# A nanobody against a Bacillales helix-turn-helix protein

The starting design was a nanobody modelled against an HTH cro/C1-type domain-containing protein from Bacillales, with all three CDR loops touching the target.

Target: MGKIKSNLHILMGEKKIRSINQLSKDTGISRPTLTRIYNDQSDRIEFETIYKLCNFFECSIGELFTIVEDDQE

Starting nanobody: QVQLVESGGGLVQAGGSLRLSCAASRRIDNLIAMAWFRQAPGKEREFVAKITWFYGTKTYGDSVKGRFTISRDNAEYLVYLQMDSLKPEDTAVYYCAAKTFDVRARRSNDFGYWGQGTQVTVSS

The two are predicted to dock like this:
């Protein structure tokens, strides 16, 4: 079964955002929410959060998230 | 049907100032950012300045930092470029551009809307 993984760590690196705390300040998204996304631990996400991140990183939803196949099918 | 229209170009002496404007003919759906680029004869198109729509973040090309300022009107799809301390090497056609979301792609965003350009000539 496939799962969704975030590319937040990659996008932060490209924009030289060095911490979740800094990203939280820059985007207005809570640190707990960003931490869950960063660690691939979100089971749900608000559309507003997706919109903010895509605007901040100037990326599509597909650049923010990737569907990956599970090795243990 | 979205048209970007630049205005405010012209001839100015070195050390002078000029303000460019860029207006969209109608609402731009899914707007991420608006930007200015320039192209001098025989040279490649050069990034000048960008402002993001939601957060208002401004970025500048190295050759114009400290001399140019990008701004926008929050109520309109209107972007300005204030150009101070102009040099002859700033002579170029200046283009306004807009970047929108591409929800189908995993690739970097491209500017999909471009104006026809406005000539800026800086005499020594």
């Amino acid at each position: 079964m496939g799962k969704i993984k975030s590319n937040l760590h990659i996008l932060m690196g490209e924009k030289k955002i060095r911490s979740i705390n800094q990203l939280s300040k820059d985007t207005g998204i809570s640190r707990p929410t960003l931490t869950r996304i960063y660690n691939d631990q979100s089971d749900r996400i608000e559309f507003e959060t997706i919109y903010k991140l895509c605007n901040f990183f100037e990326c599509s939803i597909g650049e923010l998230f990737t569907i990956v196949e599970d090795d243990q099918e | 049907q979205v048209q970007l229209v630049e205005s405010g170009g012209g001839l100015v002496q070195a050390g002078g100032s000029l303000r460019l404007s860029c207006a969209a003919s109608r609402r731009i759906d899914n707007l991420i950012a608006m930007a200015w680029f320039r192209q001098a004869p025989g040279k490649e198109r050069e990034f000048v300045a960008k402002i993001t729509w939601f957060y208002g973040t401004k970025t500048y090309g190295d050759s114009v930092k400290g001399r140019f300022t990008i701004s926008r009107d929050n109520a309109e799809y209107l972007v300005y470029l204030q150009m101070d301390s102009l040099k002859p090497e700033d002579t170029a056609v200046y283009y306004c551009a807009a970047k929108t979301f591409d929800v189908r792609a995993r690739r970097s965003n491209d500017f999909g809307y471009w104006g026809q350009g406005t000539q800026v000539t800086v005499s020594s």

Numbering runs sequentially along each chain, not by an antibody scheme. All structures and outcomes here were inferred from computer predictions rather than measured.

The binder's Lys50 and Lys99 formed salt bridges with target Glu58, a loop residue that also met binder Ile32. In CDR2, Phe54 lay against target Tyr51, Lys52 and Asn55, along a helix. Its neighbour Tyr55 contacted target Thr27, Lys52, Asn55 and Phe56, and hydrogen-bonded to the Thr27 backbone. In CDR3, Phe101 rested on target Cys54 and Asn55, while Ser108 made a backbone hydrogen bond to target Glu63.

## Around the target's Glu58

The first candidate, Thr52Gln + Phe101Met, was predicted to outperform the start and became the best design so far. Thr52 had only grazed target Glu58, whereas the longer glutamine lay against it and hydrogen-bonded to both it and the target's Phe56 backbone. Met101 kept target Cys54 and traded Asn55 for Ser60. The new hydrogen bonds may explain the gain, though neither edit was tested alone.

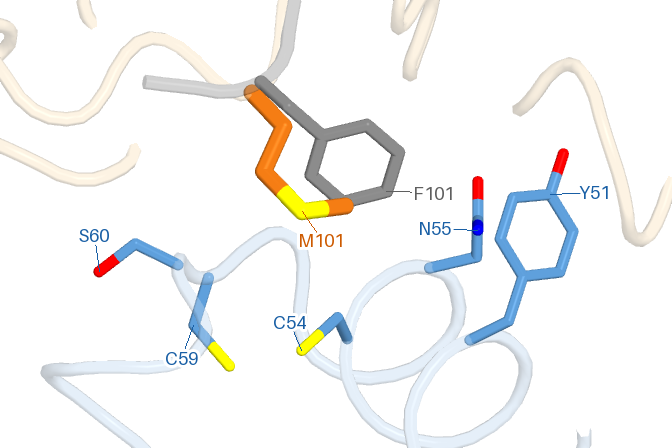
Phe101Met near target Cys54, Asn55 and Ser60, with the old side chain gray, the new one orange and target residues blue. Only one of the repeated predictions is pictured each time, with dashes for its possible hydrogen bonds; only those that persist from model to model count as bonds in the text.

Carrying Ala33Leu + Lys50His + Phe54Tyr, the nanobody was predicted to bind more weakly than the best design so far. Ala33 had made no consistent contact, but replacing Lys50 removed a salt bridge to target Glu58. No reliable binding pose emerged, leaving the cause uncertain.

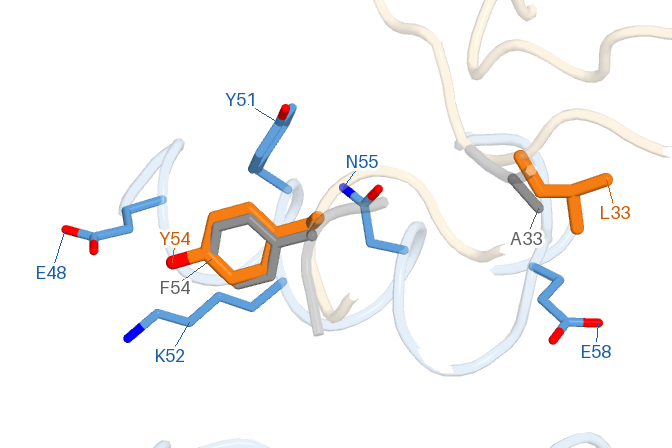
Phe54Tyr and Ala33Leu, with target Tyr51, Lys52, Asn55 and Glu58.

With Ile32Val + Gln52Arg, binding was expected to be far worse, and the nanobody's position was unclear. Valine shortened a side chain touching target Glu58. Arginine might seem a natural partner for glutamate, but it may have been too long to reproduce glutamine's hydrogen bonds.

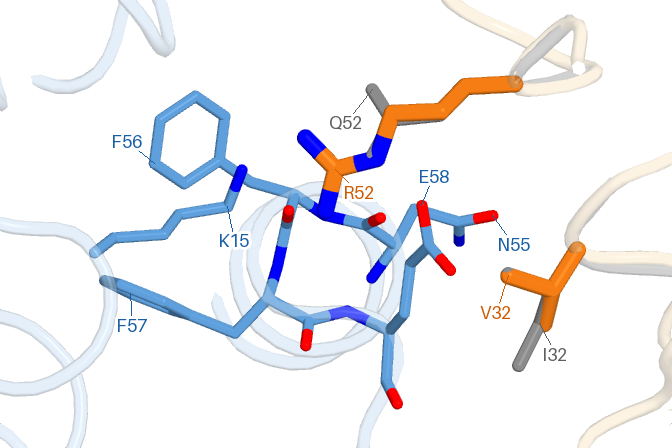
Gln52Arg and Ile32Val overlaid on the earlier pose, near target Phe56 and Glu58.

Grafting Leu31Lys + Ile32Met + Phe54Tyr onto the best design so far greatly loosened its predicted grip. Leu31 had only brushed target Asn55. Losing Ile32's branched shape beside target Glu58 may have mattered, but the new contacts were too uncertain to tell.

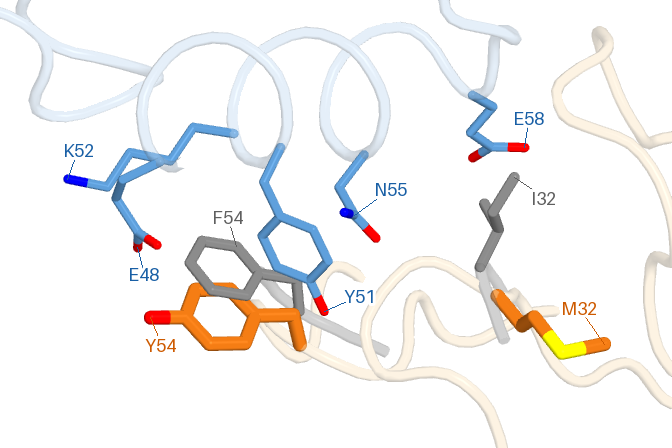
Phe54Tyr and Ile32Met on the earlier pose, beside target Tyr51, Asn55 and Glu58.

## CDR2 and the target's helix

The Phe54Leu + Tyr55Arg + Ser108Thr candidate fell far below the best design so far in the predictions, with no dependable pose. Ser108 by then only skimmed target Glu58, so suspicion fell on losing the two flat rings that had covered the helix.

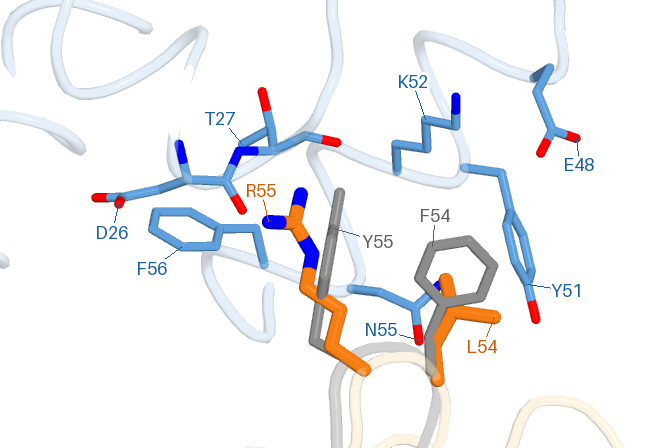
Tyr55Arg and Phe54Leu on the earlier pose, with target Thr27, Tyr51 and Lys52.

Carrying Ile32Gly + Phe54Glu + Tyr55Pro, the nanobody was modelled as a much weaker binder and could not be placed reliably. Three packing side chains vanished together, and proline may also have distorted CDR2.

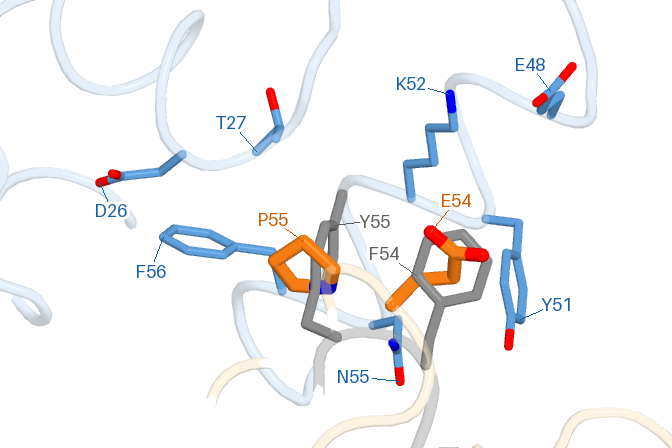
Tyr55Pro and Phe54Glu near target Thr27, Tyr51 and Phe56.

With Phe54His + Tyr55Leu + Met101Val, the nanobody was expected to bind far worse, and its placement was doubtful. Leucine lacks tyrosine's hydroxyl for bonding to target Thr27, while valine has less reach than methionine toward target Cys54 and Ser60.

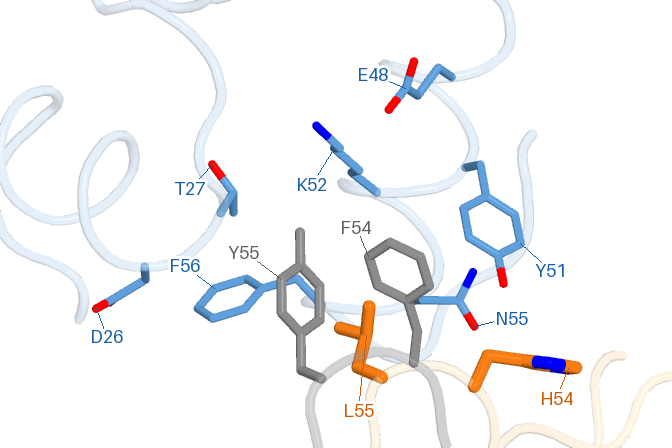
Tyr55Leu and Phe54His beside target Thr27, Lys52 and Asn55.

Introducing Phe54Glu + Tyr55Arg + Lys99Asn sharply weakened the computed grip. Charged side chains replaced both rings, and Lys99's charge pairing with target Glu58 was removed. There was no trustworthy structure to separate these effects.

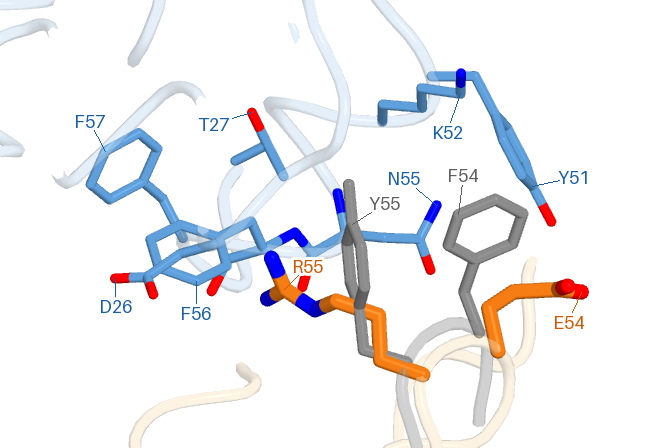
Tyr55Arg and Phe54Glu superimposed on the earlier pose, near target Thr27, Tyr51 and Lys52.

## CDR2's polar and aromatic contacts

Lys50Met + Gln52Asp was predicted to underperform the best design so far by a wide margin. The pose was unresolved, but electrostatics suggested a reason: beside the negative target Glu58, the binder had lost a positive charge and gained a negative one.

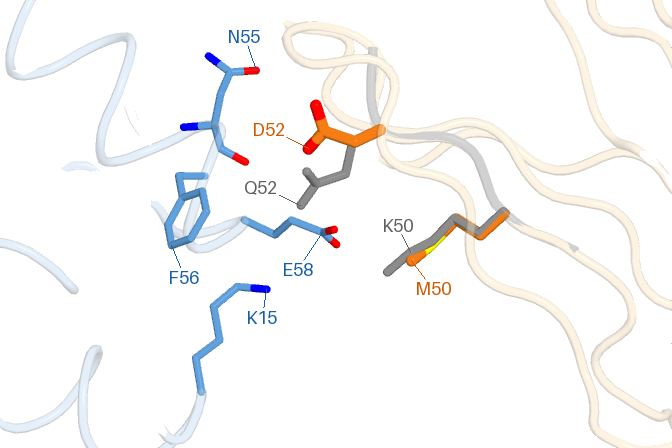
Gln52Asp and Lys50Met on the earlier pose, with target Phe56 and Glu58.

Bearing Ile32Tyr + Tyr55Asp, the nanobody was a far weaker binder in the model, with no clear docking position. Tyrosine may have crowded the space beside target Glu58, and aspartate was probably too short to span target Thr27 and Phe56.

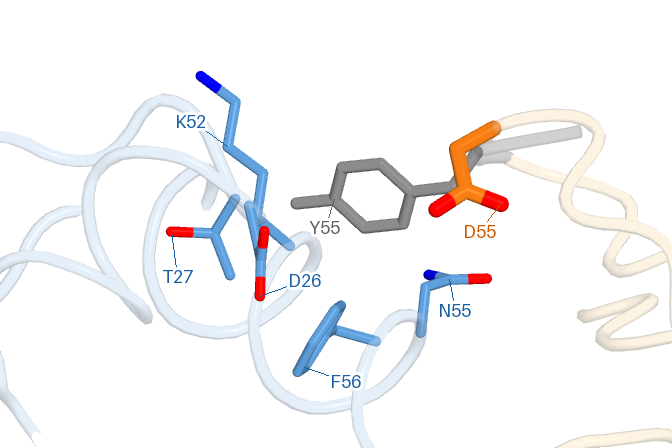
Tyr55Asp overlaid on the earlier pose, near target Asp26, Thr27 and Phe56.

After Phe54Tyr + Tyr55Arg, predicted binding was again far worse, and the pose uncertain. Keeping a ring at binder position 54 was not enough, which suggested that Tyr55's own contacts mattered.

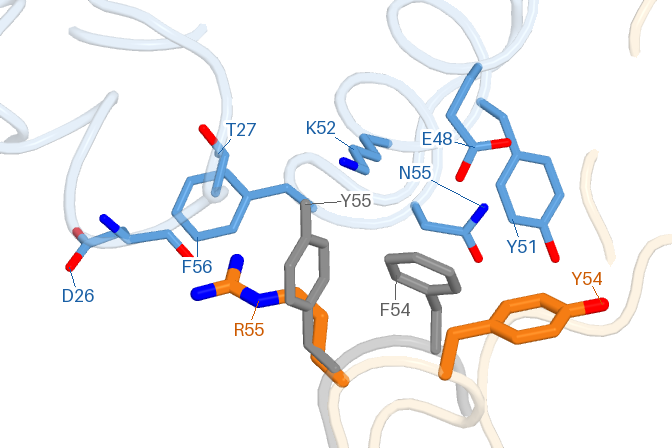
Tyr55Arg and Phe54Tyr on the earlier pose, beside target Thr27, Tyr51 and Lys52.

Grafting on Tyr55Thr + Ser108His greatly loosened the modelled grip and left no convincing pose. Threonine retained a hydroxyl, but probably could not carry it as far as target Thr27. The histidine's share of the loss was unknown.

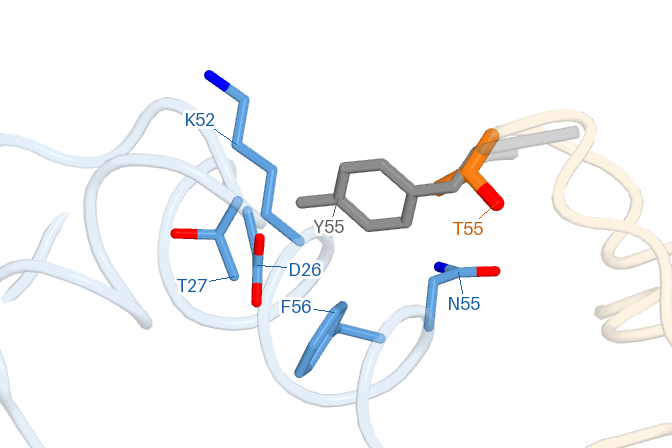
Tyr55Thr laid onto the earlier pose, with target Thr27, Lys52 and Phe56.

Phe54Leu + Tyr55Arg was computed to trail far behind the best design so far, again without a reliable placement. This pair had appeared before with Ser108Thr, and the result showed that replacing the two rings sufficed for a large loss.

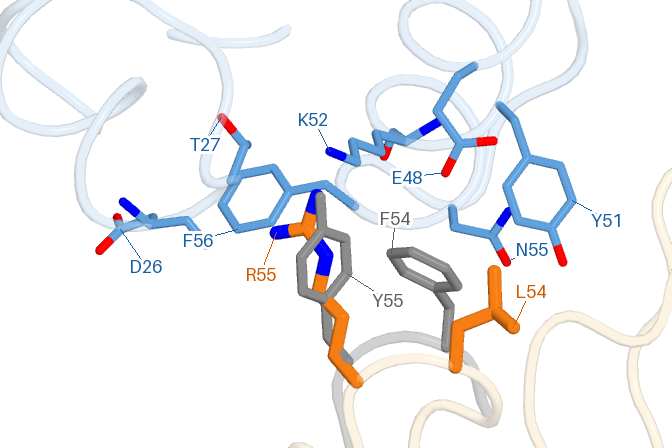
Tyr55Arg and Phe54Leu on the earlier pose, near target Tyr51, Asn55 and Phe56.

Carrying Lys50His + Phe54Tyr + Val103Ser, the nanobody was predicted to bind more strongly and became the best design so far. His50 replaced the salt bridge to target Glu58 with a hydrogen bond, and Tyr54 preserved the packing against target Tyr51, Lys52 and Asn55. Binder position 103 made no lasting contact before or after. These contacts did not readily explain the gain.

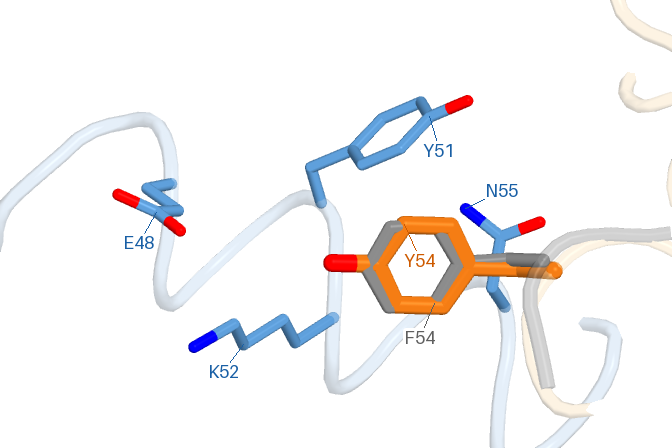
Phe54Tyr with target Glu48, Tyr51, Lys52 and Asn55.

## CDR1 and CDR3

With Asn30Gly + Ala33Leu + Asp102Phe, the nanobody was expected to bind far better, and all three edits were carried forward. Leu33 pressed against target Glu58, which alanine had only grazed. Phe102 gave target Ile61 a hydrophobic partner where aspartate had made no stable contact, and Gly30 came just within reach of target Tyr51.

The pose also shifted. Binder Leu31 gained a backbone hydrogen bond to target Tyr51, binder Ile32 reached target Tyr51 and Cys54, and binder Lys99 lost its salt bridge. Broader packing plausibly outweighed that loss. The design now contained Ala33Leu + Lys50His + Phe54Tyr, the very set that had fared worse earlier, so its effect apparently depended on the surrounding sequence.

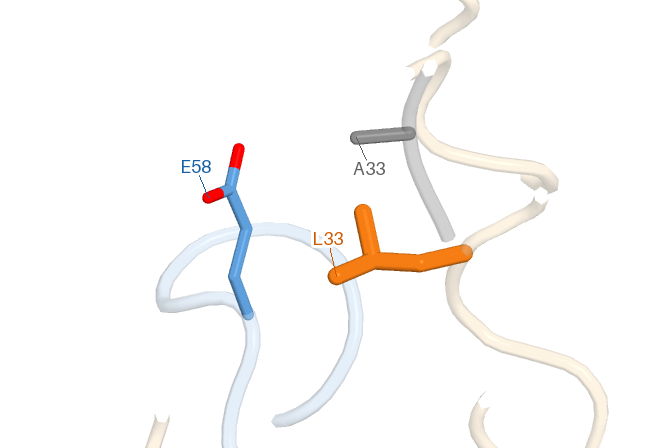
Ala33Leu beside target Glu58.

Grafting Met101Phe + Arg107Val onto this design greatly loosened its predicted grip. Met101 had nestled among target Ile50, Tyr51, Cys54 and Ile61. The stiffer phenylalanine kept the last two, including a backbone-to-backbone hydrogen bond with Ile61, but lost the others. Val107 gave up arginine's salt bridge to target Glu14 and its backbone hydrogen bond to target Glu63. Either edit could have been costly.

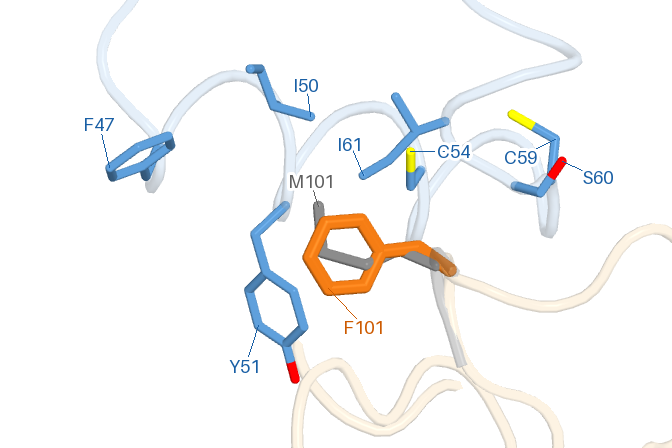
Met101Phe among target Ile50, Tyr51, Cys54 and Ile61.

The Ile32Arg + His50Tyr + Arg106Thr candidate was predicted to fall well short of the best design so far, with no credible pose. Arg106 had scarcely met target Glu63. Likelier causes were putting a long, charged side chain into Ile32's snug site by target Tyr51, Cys54 and Cys59, or disturbing His50's hydrogen bond to target Glu58.

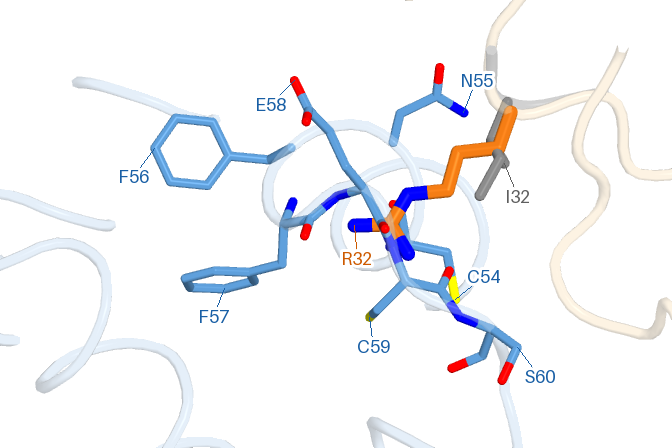
Ile32Arg on the earlier pose, near target Cys54, Asn55, Glu58 and Cys59.

## Beside the target's Thr27

Carrying Tyr55Gly + Thr59Tyr, the nanobody was modelled as a far weaker binder. Gly55 retained none of tyrosine's steady contacts, while Tyr59, like threonine before it, only brushed target Glu58, adding a light touch on Lys15. Binder Trp53 also lost its backbone hydrogen bond to target Asn55, and binder Tyr54 slipped off target Tyr51 and Lys52. Tyr55 may therefore have been holding its neighbours in place.

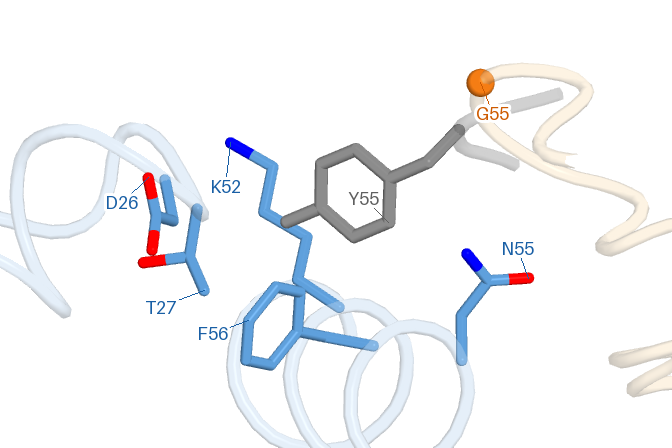
Tyr55Gly with target Thr27, Lys52, Asn55 and Phe56.

## What this target wants from a binder

The best design overall carried Asn30Gly + Ala33Leu + Lys50His + Thr52Gln + Phe54Tyr + Phe101Met + Asp102Phe + Val103Ser. It was predicted to bind far better than the start, with a confidently modelled interface.

Final nanobody: QVQLVESGGGLVQAGGSLRLSCAASRRIDGLILMAWFRQAPGKEREFVAHIQWYYGTKTYGDSVKGRFTISRDNAEYLVYLQMDSLKPEDTAVYYCAAKTMFSRARRSNDFGYWGQGTQVTVSS

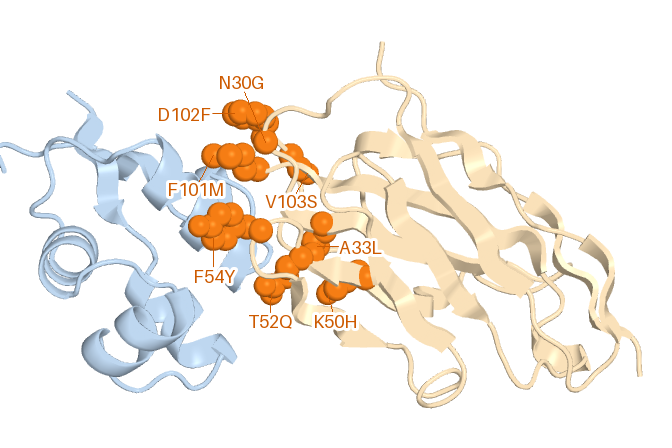
The final complex, with the target pale blue, the binder pale orange and side chains that differ from the start as orange spheres.

The predictions favor an aromatic pair against the target's helix: phenylalanine or tyrosine at binder position 54, and tyrosine at 55 to reach the target's Thr27 backbone. Around target Glu58, they favor hydrogen bonds from the binder's His50 and Gln52 and packing from its Ile32 and Leu33, with no salt bridge required. In CDR3, they favor a flexible, hydrophobic Met101, a Phe102 ring against target Ile61, and a positive Arg107 opposite target Glu14.

They argue against replacing binder Tyr55 or Ile32, putting a charge at binder position 52, or exchanging Met101 and Arg107 together, since every such candidate fared far worse. Because edits always came in groups, these preferences are best read as features of a combination, with each residue's own contribution still uncertain.